The starting design is a 112-residue nanobody that sits against a mostly helical patch of its target, a mycothiol-dependent maleylpyruvate isomerase metal-binding domain-containing protein from Chloroflexota.

Target sequence: MSDQDIRETYLEAGEYFASVVDQVDIDGWDEPALGEWCVRDLTGHTYRSFTTVLSYSDKPAEKVELWRPVDFFLKAFESLADPKMVAERGRAAGLEIIDDPRMMVRGFAMYVKNKLEELSDDHVMGTPVGGMRLIDYLPTRTFELIIHTMDLAKAVGVDSAPPDRGMETTLGILGQIALYRGWAPSLVLAATGRGVLPDSFSVLG

Starting nanobody: EVQLVESGGGLVQAGGSLRLSCVASGIIDDDTILAWYRQPPGNERDWVATITKYLDFYADSVKGRFTVSRDNAKNTLYLQMNSLEPEDTATYYCWDRSRRIWGQGTLVTVSS

The two are predicted to dock like this:
């Protein structure tokens, strides 16, 4: 909950991602992973949770427009309407990754750790959906790192547990999205053994 | 249409140095991810180095000997190759990963 805990949780999620990437076989990068994405595409998409911290901090916004981590996702849903466009963004991200992404992922995990030491919590990030304080943007990246590293681990057959603080952040944001979208009662009932969720259920849509 | 043109290849003795250039006909900027690859005679194309906005990456075989750099004002990517070995003999290609464009290549021959 503290600002230091948020920073540490993000860095732990980044380490989780890097550790799973380290375990991908040299021949595994073009294997199927998630929907239309191969392992390389998913890795490239997930890797943007490092690079957008760098690029959005380099282009600060003049004012804060989004005050909570969940606001990023609620606003971004308007921008993610076309599944074909989502698939192409993943392929473009995969094209940014070198032939052996492990070196690149580890390099940027360290680079972003050092960059965060230079930035204040109140630094206003220039995100595509509006200005956000750094400390409010980082949980959105923790969310992405946790979920997509779980996707990656499943795709490549790695048995690696996500860090508890990262999972707590992720569940918190999912709960807020579920509340906004009217799914919270169903989710609570299913999670307490008092109901079931539909097949292919997703609070993300 | 953007084209990439390499130059600076040639014959050099082992232990020598060369500097390769790759000039783009279009704009490259800090967000453009550029790379060098090489194809030894009779072999597949191997990754050599990648330059990004923040960090540069090198294949283990060239680390410490080669340096990638760029001059965005000239739309040019460079590869400084020092302490050359006969195993560095190859055709060197530049690659714009964002646009998926290869250059035509420049031959480097390192004599023992």
């Amino acid at each position: 909950m503290s600002d230091q805990d948020i920073r540490e949780t993000y860095l732990e999620a980044g380490e989780y991602f890097a550790s799973v990437v380290d375990q991908v076989d040299i021949d595994g990068w073009d294997e199927p992973a998630l929907g239309e994405w191969c392992v390389r595409d998913l890795t490239g998409h997930t890797y943007r949770s490092f690079t957008t911290v760098l690029s959005y901090s380099d282009k600060p916004a003049e004012k804060v427009e989004l005050w909570r981590p969940v606001d990023f996702f609620l606003k971004a849903f308007e921008s993610l309407a076309d599944p074909k466009m989502v698939a192409e963004r993943g392929r473009a991200a995969g094209l940014e990754i070198i032939d052996d992404p492990r070196m690149m992922v580890r390099g940027f995990a360290m680079y972003v750790k050092n960059k965060l030491e230079e930035l204040s919590d109140d630094h206003v990030m220039g995100t595509p959906v509006g200005g956000m304080r750094l400390i409010d943007y980082l949980p959105t990246r923790t969310f992405e790192l946790i979920i997509h590293t779980m996707d990656l681990a499943k795709a490549v057959g790695v048995d690696s547990a996500p860090p508890d603080r990262g999972m707590e952040t992720t569940l918190g944001i999912l709960g807020q999205i579920a509340l906004y979208r009217g799914w919270a009662p169903s989710l609570v009932l299913a999670a307490t053994g008092r109901g079931v969720l539909p097949d292919s259920f997703s609070v993300l849509g | 249409e953007v084209q990439l043109v390499e130059s600076g290849g040639g014959l050099v003795q082992a232990g020598g140095s060369l500097r390769l250039s790759c000039v783009a006909s279009g704009i490259i900027d800090d967000d453009t991810i550029l790379a060098w690859y090489r194809q030894p005679p009779g072999n597949e194309r191997d990754w050599v180095a990648t330059i990004t906005k923040y960090l540069d990456f090198y294949a283990d075989s060239v680390k410490g000997r080669f340096t990638v750099s760029r001059d965005n004002a000239k739309n040019t990517l460079y590869l400084q190759m020092n302490s050359l070995e006969p195993e560095d003999t190859a055709t060197y290609y530049c690659w714009d990963r964002s646009r998926r464009i290869w250059g035509q290549g420049t031959l480097v021959t390192v004599s023992s």

Numbering runs sequentially along each chain. The binder's CDR2 loop lays Tyr54, Leu55 and Phe57 around target Phe108, while its CDR3 reaches target Leu95 and its framework meets target Ile98 and Asp99. Nothing here is measured: every structure and outcome is a computed prediction.

Binder Phe57 rests on target Met103, Met104 and Phe108. Would the Phe57Ile mutant bind better or worse than the starting design? Far worse, by prediction, with no reliable placement. The smaller, branched isoleucine probably cannot cover the surface that the ring does.

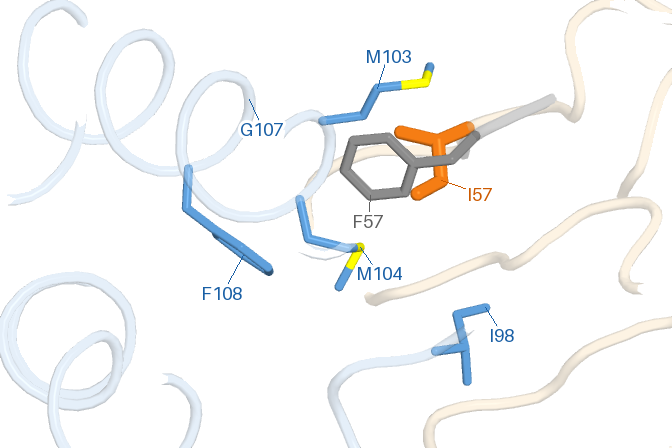
Phe57Ile near target Met103, Met104 and Phe108, with the old side chain gray, the new one orange and target residues blue. Each close-up shows one of several predicted models, with close polar atoms joined by dashes; a bond that most other predictions lack is treated as absent in the text.

Binder Leu55 lies against target Gly107, Phe108 and Tyr111. How does Leu55Tyr change binding? It sharply erodes predicted binding, leaving the pose uncertain. Glycine offers a shallow hollow on a helix, which may fit leucine but not a large ring.

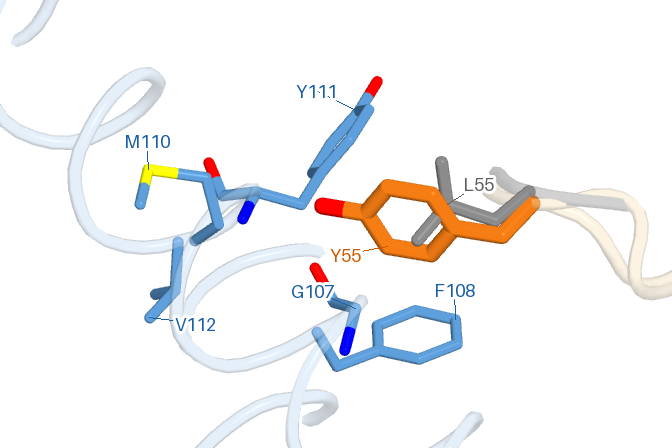
Leu55Tyr, overlaid on the earlier pose, beside target Gly107, Phe108 and Tyr111.

Binder Thr52 only grazes target Met104 and Phe108. What's the verdict on Thr52Ile together with Leu55Gln, at the Gly107 contact? Unfavourable, with much weaker binding expected and no trustworthy pose. Polar glutamine may suit that greasy spot poorly, though either mutation could be responsible.

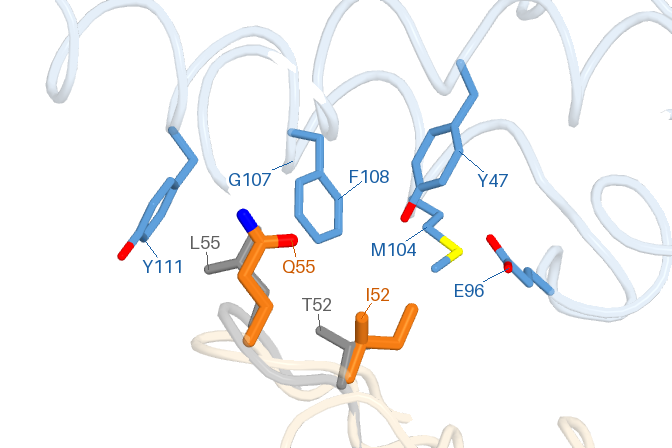
Thr52Ile and Leu55Gln, overlaid on the earlier pose, near target Met104, Gly107 and Phe108.

Does Thr52Ile improve recognition when paired with Phe57Leu, which replaces the ring on the target's methionines? No, predicted recognition worsens greatly, and the contacts cannot be assigned. Losing the ring is a plausible cause, but Thr52Ile may contribute.

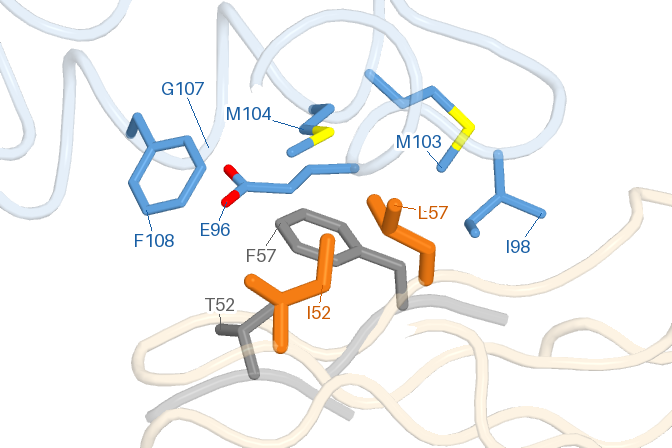
Thr52Ile and Phe57Leu near target Met103, Met104 and Phe108.

Binder Ile33 touches target Glu96. Binder Tyr54 contacts target Leu54, Phe108 and Tyr111, and hydrogen-bonds to Asp58 and the Ser55 backbone. What is the effect of Ile33Asn with Tyr54Trp? Favourable: modelled binding improves, and this mutant becomes the current lead. Asn33 hardly reaches Glu96, while Trp54 gives up both hydrogen bonds here and spreads across target Thr51, Leu54, Ser55, Phe108 and Tyr111. The broader ring may explain the gain, though the two mutations are not separated.

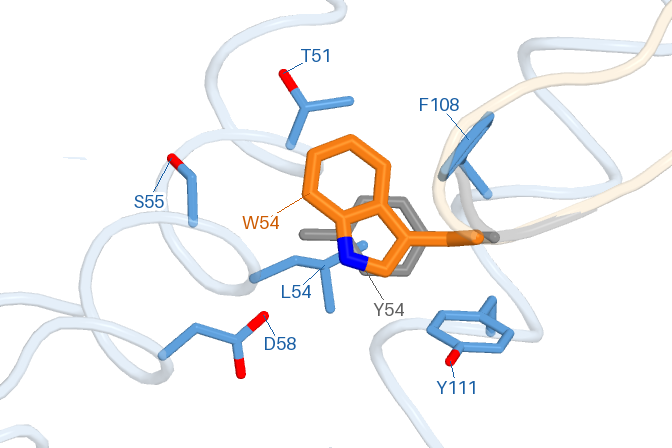
Tyr54Trp among target Thr51, Leu54, Ser55, Asp58, Phe108 and Tyr111.

Would Phe57Trp, enlarging the ring on target Met103, Met104 and Phe108, hurt the binder's grip? Yes, it is predicted to weaken severely, and no convincing complex emerges. Being aromatic is apparently not enough, and shape seems to matter too.

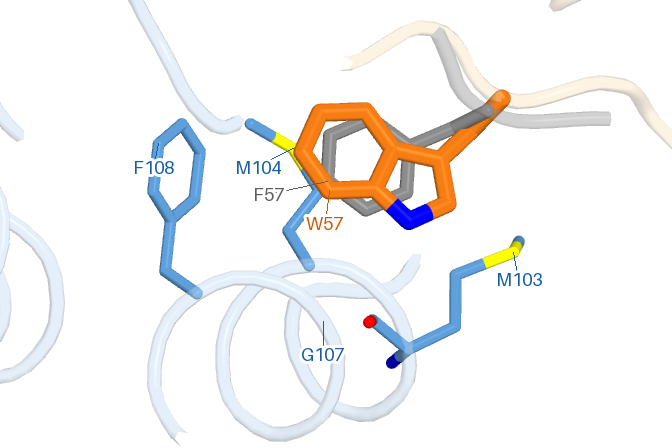
Phe57Trp beside target Met103, Met104, Gly107 and Phe108.

Binder Lys53 and Ser98 make no consistent target contact. Would a mutant with Lys53Arg and Ser98Thr bind better or worse than the current lead? Better, the prediction says, and both mutations are kept. Arg53 forms a salt bridge with target Asp58, while Thr98 still has no steady partner. Arginine's long reach and broad charged tip make it the likelier contributor, although neither is tested alone.

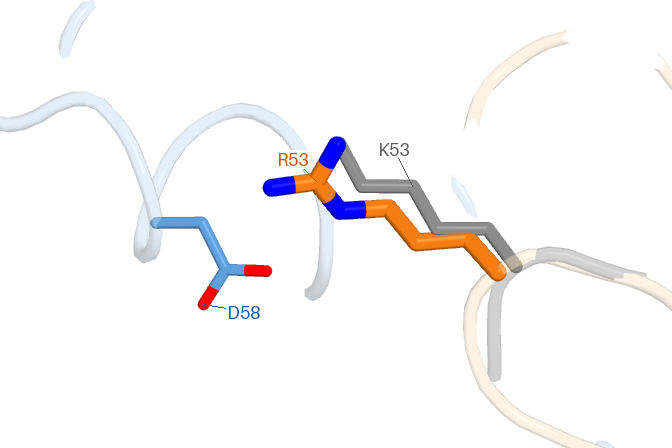
Lys53Arg and target Asp58.

Binder Asn33 just brushes target Glu96. What does Asn33Tyr do to binding? It erodes it in the model. Tyr33 leans on Glu96 and hydrogen-bonds to target Tyr47, but other contacts shift. Binder Trp47 and Arg97 gain hydrogen bonds, while binder Tyr37 and Arg97 lose packing against target Asp99, and binder Phe57 against target Gly107. Those losses may outweigh the gains.

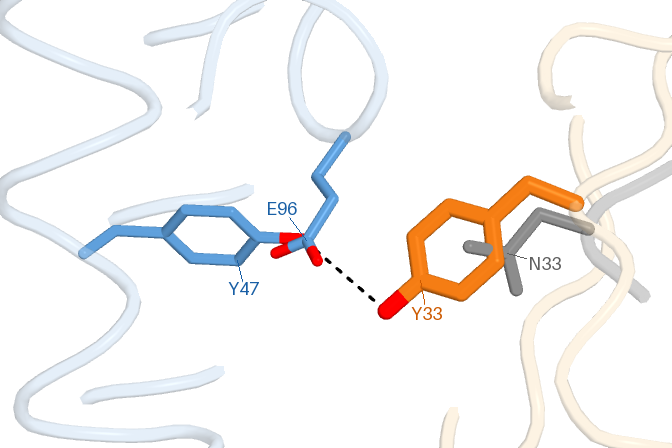
Asn33Tyr with target Tyr47 and Glu96.

What's the verdict on Leu55Phe, which keeps a hydrophobic residue against target Gly107, Phe108 and Tyr111? Strongly unfavourable for predicted binding, with no dependable pose. Since phenylalanine fares like tyrosine, ring bulk seems a likelier problem than the hydroxyl.

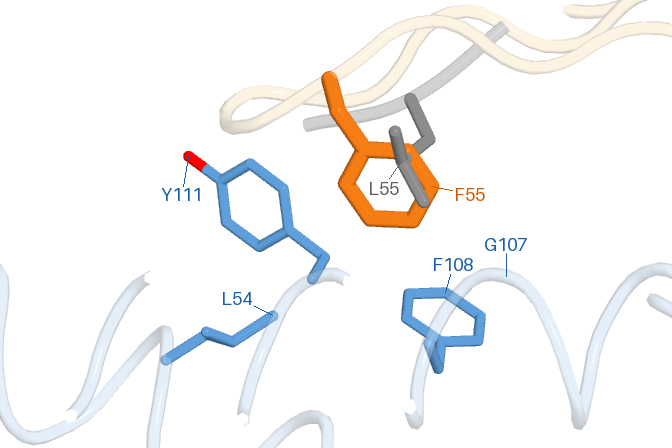
Leu55Phe near target Leu54, Gly107, Phe108 and Tyr111.

Binder Arg97 now lies against target Asp99, forms a salt bridge with it and hydrogen-bonds to the target's Glu96 backbone. Does Arg97Lys improve recognition? Yes, computed recognition improves, making this the current lead. Lys97 keeps those contacts and adds a hydrogen bond to the backbone of target Leu95, while binder Trp95 settles onto target Ile98. Lysine's compact tip may fit better among the backbone carbonyls near this helix end.

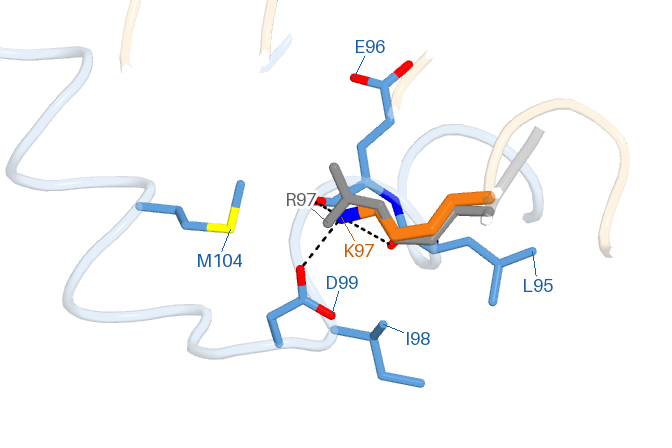
Arg97Lys with target Leu95, Glu96, Ile98 and Asp99.

Binder Asn33 still skims target Glu96, and binder Phe57 covers target Met103, Met104, Gly107 and Phe108. How would you characterise Asn33Lys with Phe57Tyr? Unfavourable: predicted binding suffers badly, and the placement becomes uncertain. Burying a hydroxyl in a nonpolar patch could be costly, but the lysine may share the blame.

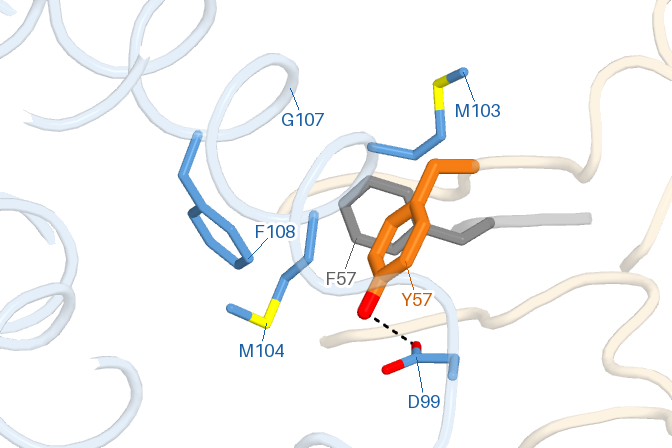
Phe57Tyr near target Met103, Met104, Gly107 and Phe108.

Binder Asp29 has no lasting target contact. Would Asp29Ser, combined with Asn33Tyr beside target Glu96, hurt the grip? No, binding is expected to hold about steady, and the current lead stays. Ser29 remains unengaged, and Tyr33 rests on Glu96 to little apparent benefit.

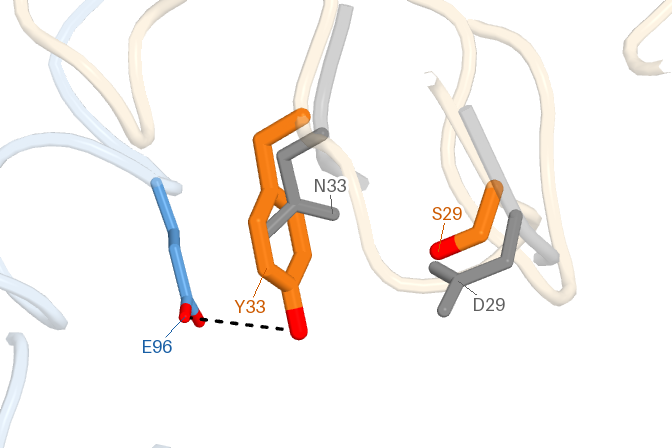
Asp29Ser and Asn33Tyr with target Glu96.

Binder Thr50 hydrogen-bonds to target Asp99, and binder Trp95 sits on target Ile98. Would Thr50Gln with Trp95Phe bind better or worse than the current lead? Far worse, by prediction. Gln50 trades Asp99 for the target's Glu96 backbone and Ile98, while Phe95 merely grazes target Leu95. Among other shifts, binder Trp54 loses a hydrogen bond it has by now made to target Asp58, and binder Lys97 swaps the target's Glu96 backbone for that of Ile97. Together, the mutations seem to disturb a well-fitted network.

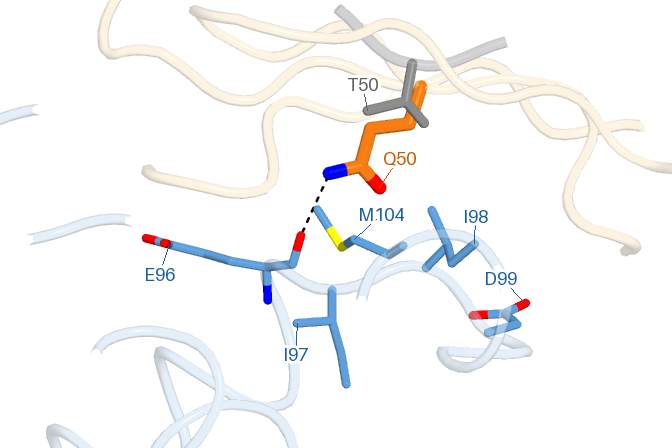
Thr50Gln among target Glu96, Ile97, Ile98 and Asp99.

Binder Arg53 pairs with target Asp58 but lies near the like-charged target Lys59. How does binding change with Arg53Ser plus Leu55Gly, at the Gly107 hollow? Modelled binding erodes steeply, with no clear pose. Removing both a salt bridge and hydrophobic packing probably costs more than any relief from repulsion.

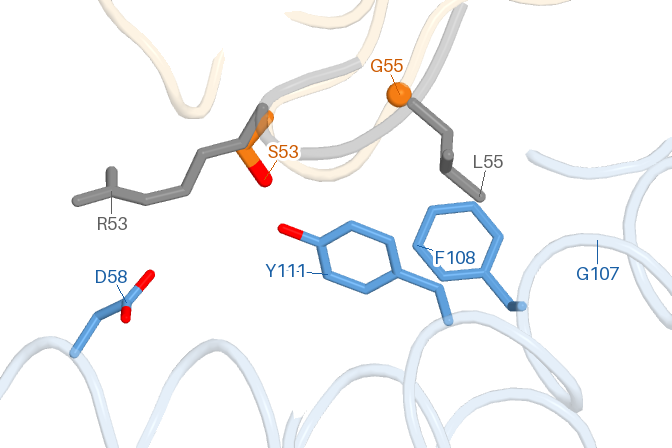
Arg53Ser and Leu55Gly, overlaid on the earlier pose, near target Asp58, Gly107, Phe108 and Tyr111.

Binder Trp54 covers target Leu54, Ser55, Phe108 and Tyr111 and bonds to Asp58. Binder Arg100 forms a salt bridge with target Glu88 and touches target Leu95. What's the verdict on Trp54Asp with Arg100Leu? Unfavourable, with far weaker predicted binding and no credible placement. Aspartate is the likelier culprit, since it removes the ring and brings negative charge near Asp58.

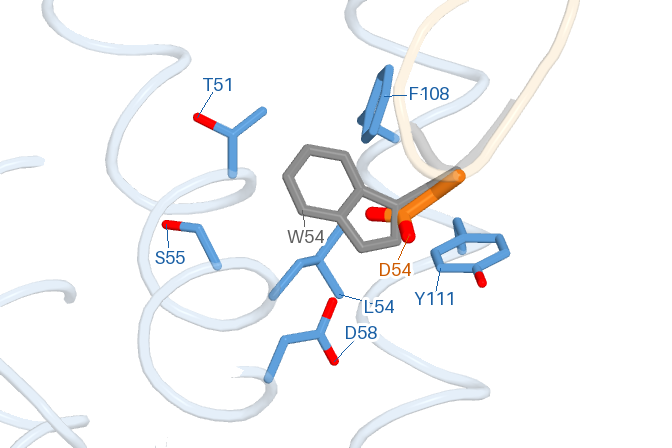
Trp54Asp, overlaid on the earlier pose, near target Leu54, Asp58, Phe108 and Tyr111.

With binder Lys97 in place, does Asn33Tyr alone, at the light contact with target Glu96, improve recognition? No, predicted recognition is essentially unaffected, and the mutation is not kept. Tyr33 again meets Glu96 and hydrogen-bonds to target Tyr47, this time without shifts elsewhere, which may be why the earlier penalty is absent.

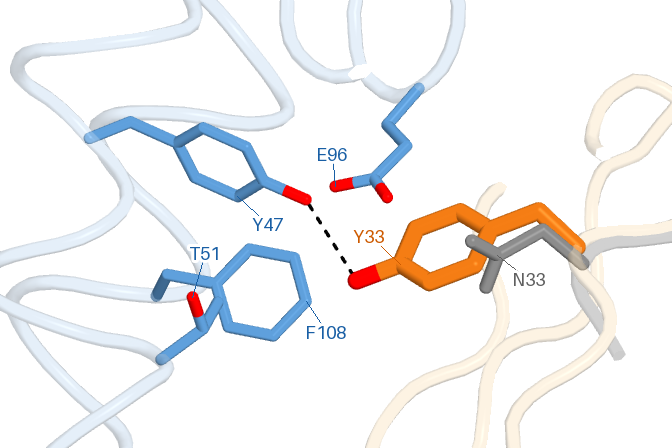
Asn33Tyr near target Tyr47, Thr51, Glu96 and Phe108.

What is the effect of Arg100Val, which replaces the binder's link to target Glu88 and Leu95? Neutral: computed binding is about the same, so the current lead stands. Val100 loses the salt bridge and scarcely reaches Leu95, suggesting that this position contributes little.

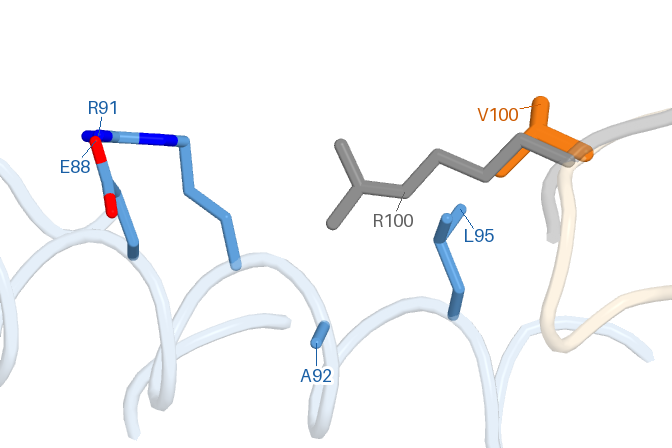
Arg100Val near target Glu88, Arg91, Ala92 and Leu95.

Would Arg100Gln, facing the same target Glu88 and Leu95, hurt the grip? No, modelled binding holds about steady, and the arginine stays. Gln100 keeps the Leu95 contact without the salt bridge, perhaps because water readily replaces that charge pairing.

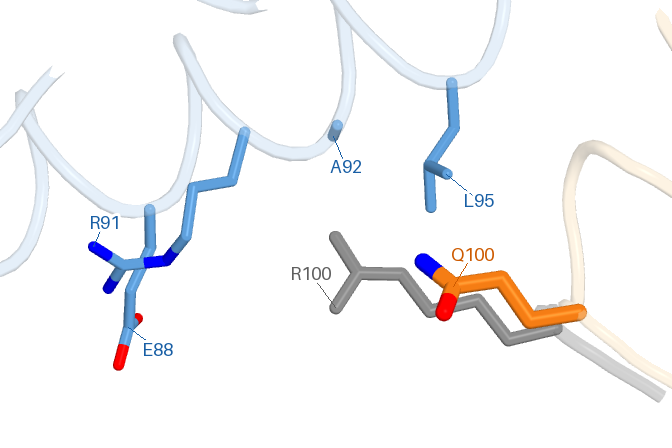
Arg100Gln near target Glu88, Arg91, Ala92 and Leu95.

The best design overall carries Ile33Asn, Lys53Arg, Tyr54Trp, Arg97Lys and Ser98Thr. Its interface is confidently modelled, and it is predicted to bind far better than the start.

Final sequence: EVQLVESGGGLVQAGGSLRLSCVASGIIDDDTNLAWYRQPPGNERDWVATITRWLDFYADSVKGRFTVSRDNAKNTLYLQMNSLEPEDTATYYCWDKTRRIWGQGTLVTVSS

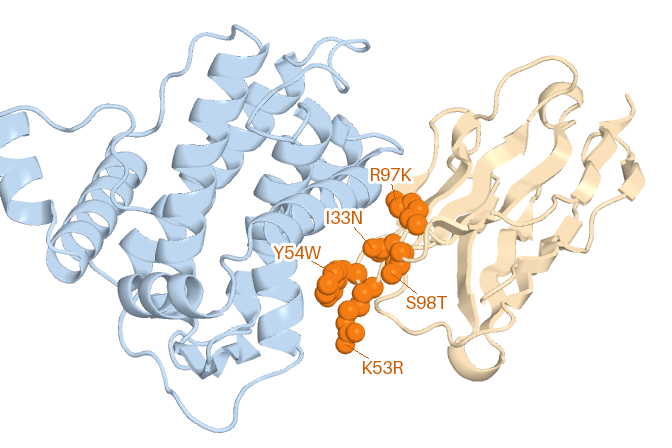
The final complex, with the target pale blue, the binder pale orange and side chains that differ from the start as orange spheres.

Against this target, the predictions favour a closely fitted hydrophobic CDR2 around target Phe108: tryptophan at binder position 54, leucine at 55 and phenylalanine at 57. They also favour positive side chains facing the target's aspartates, with binder Arg53 at Asp58 and binder Lys97 at Asp99, though only the lysine's benefit is seen in isolation. Binder Tyr37 and Thr50 add hydrogen bonds to Asp99, and binder Trp95 covers target Ile98.

Binder position 100 tolerates valine or glutamine, and tyrosine at 33 brings no predicted gain despite its extra contact. The predictions argue against rings at 55 and against isoleucine or tryptophan at 57. From paired mutations only, they also discourage glutamine or glycine at 55, leucine or tyrosine at 57, aspartate at 54, and combining Thr50Gln with Trp95Phe.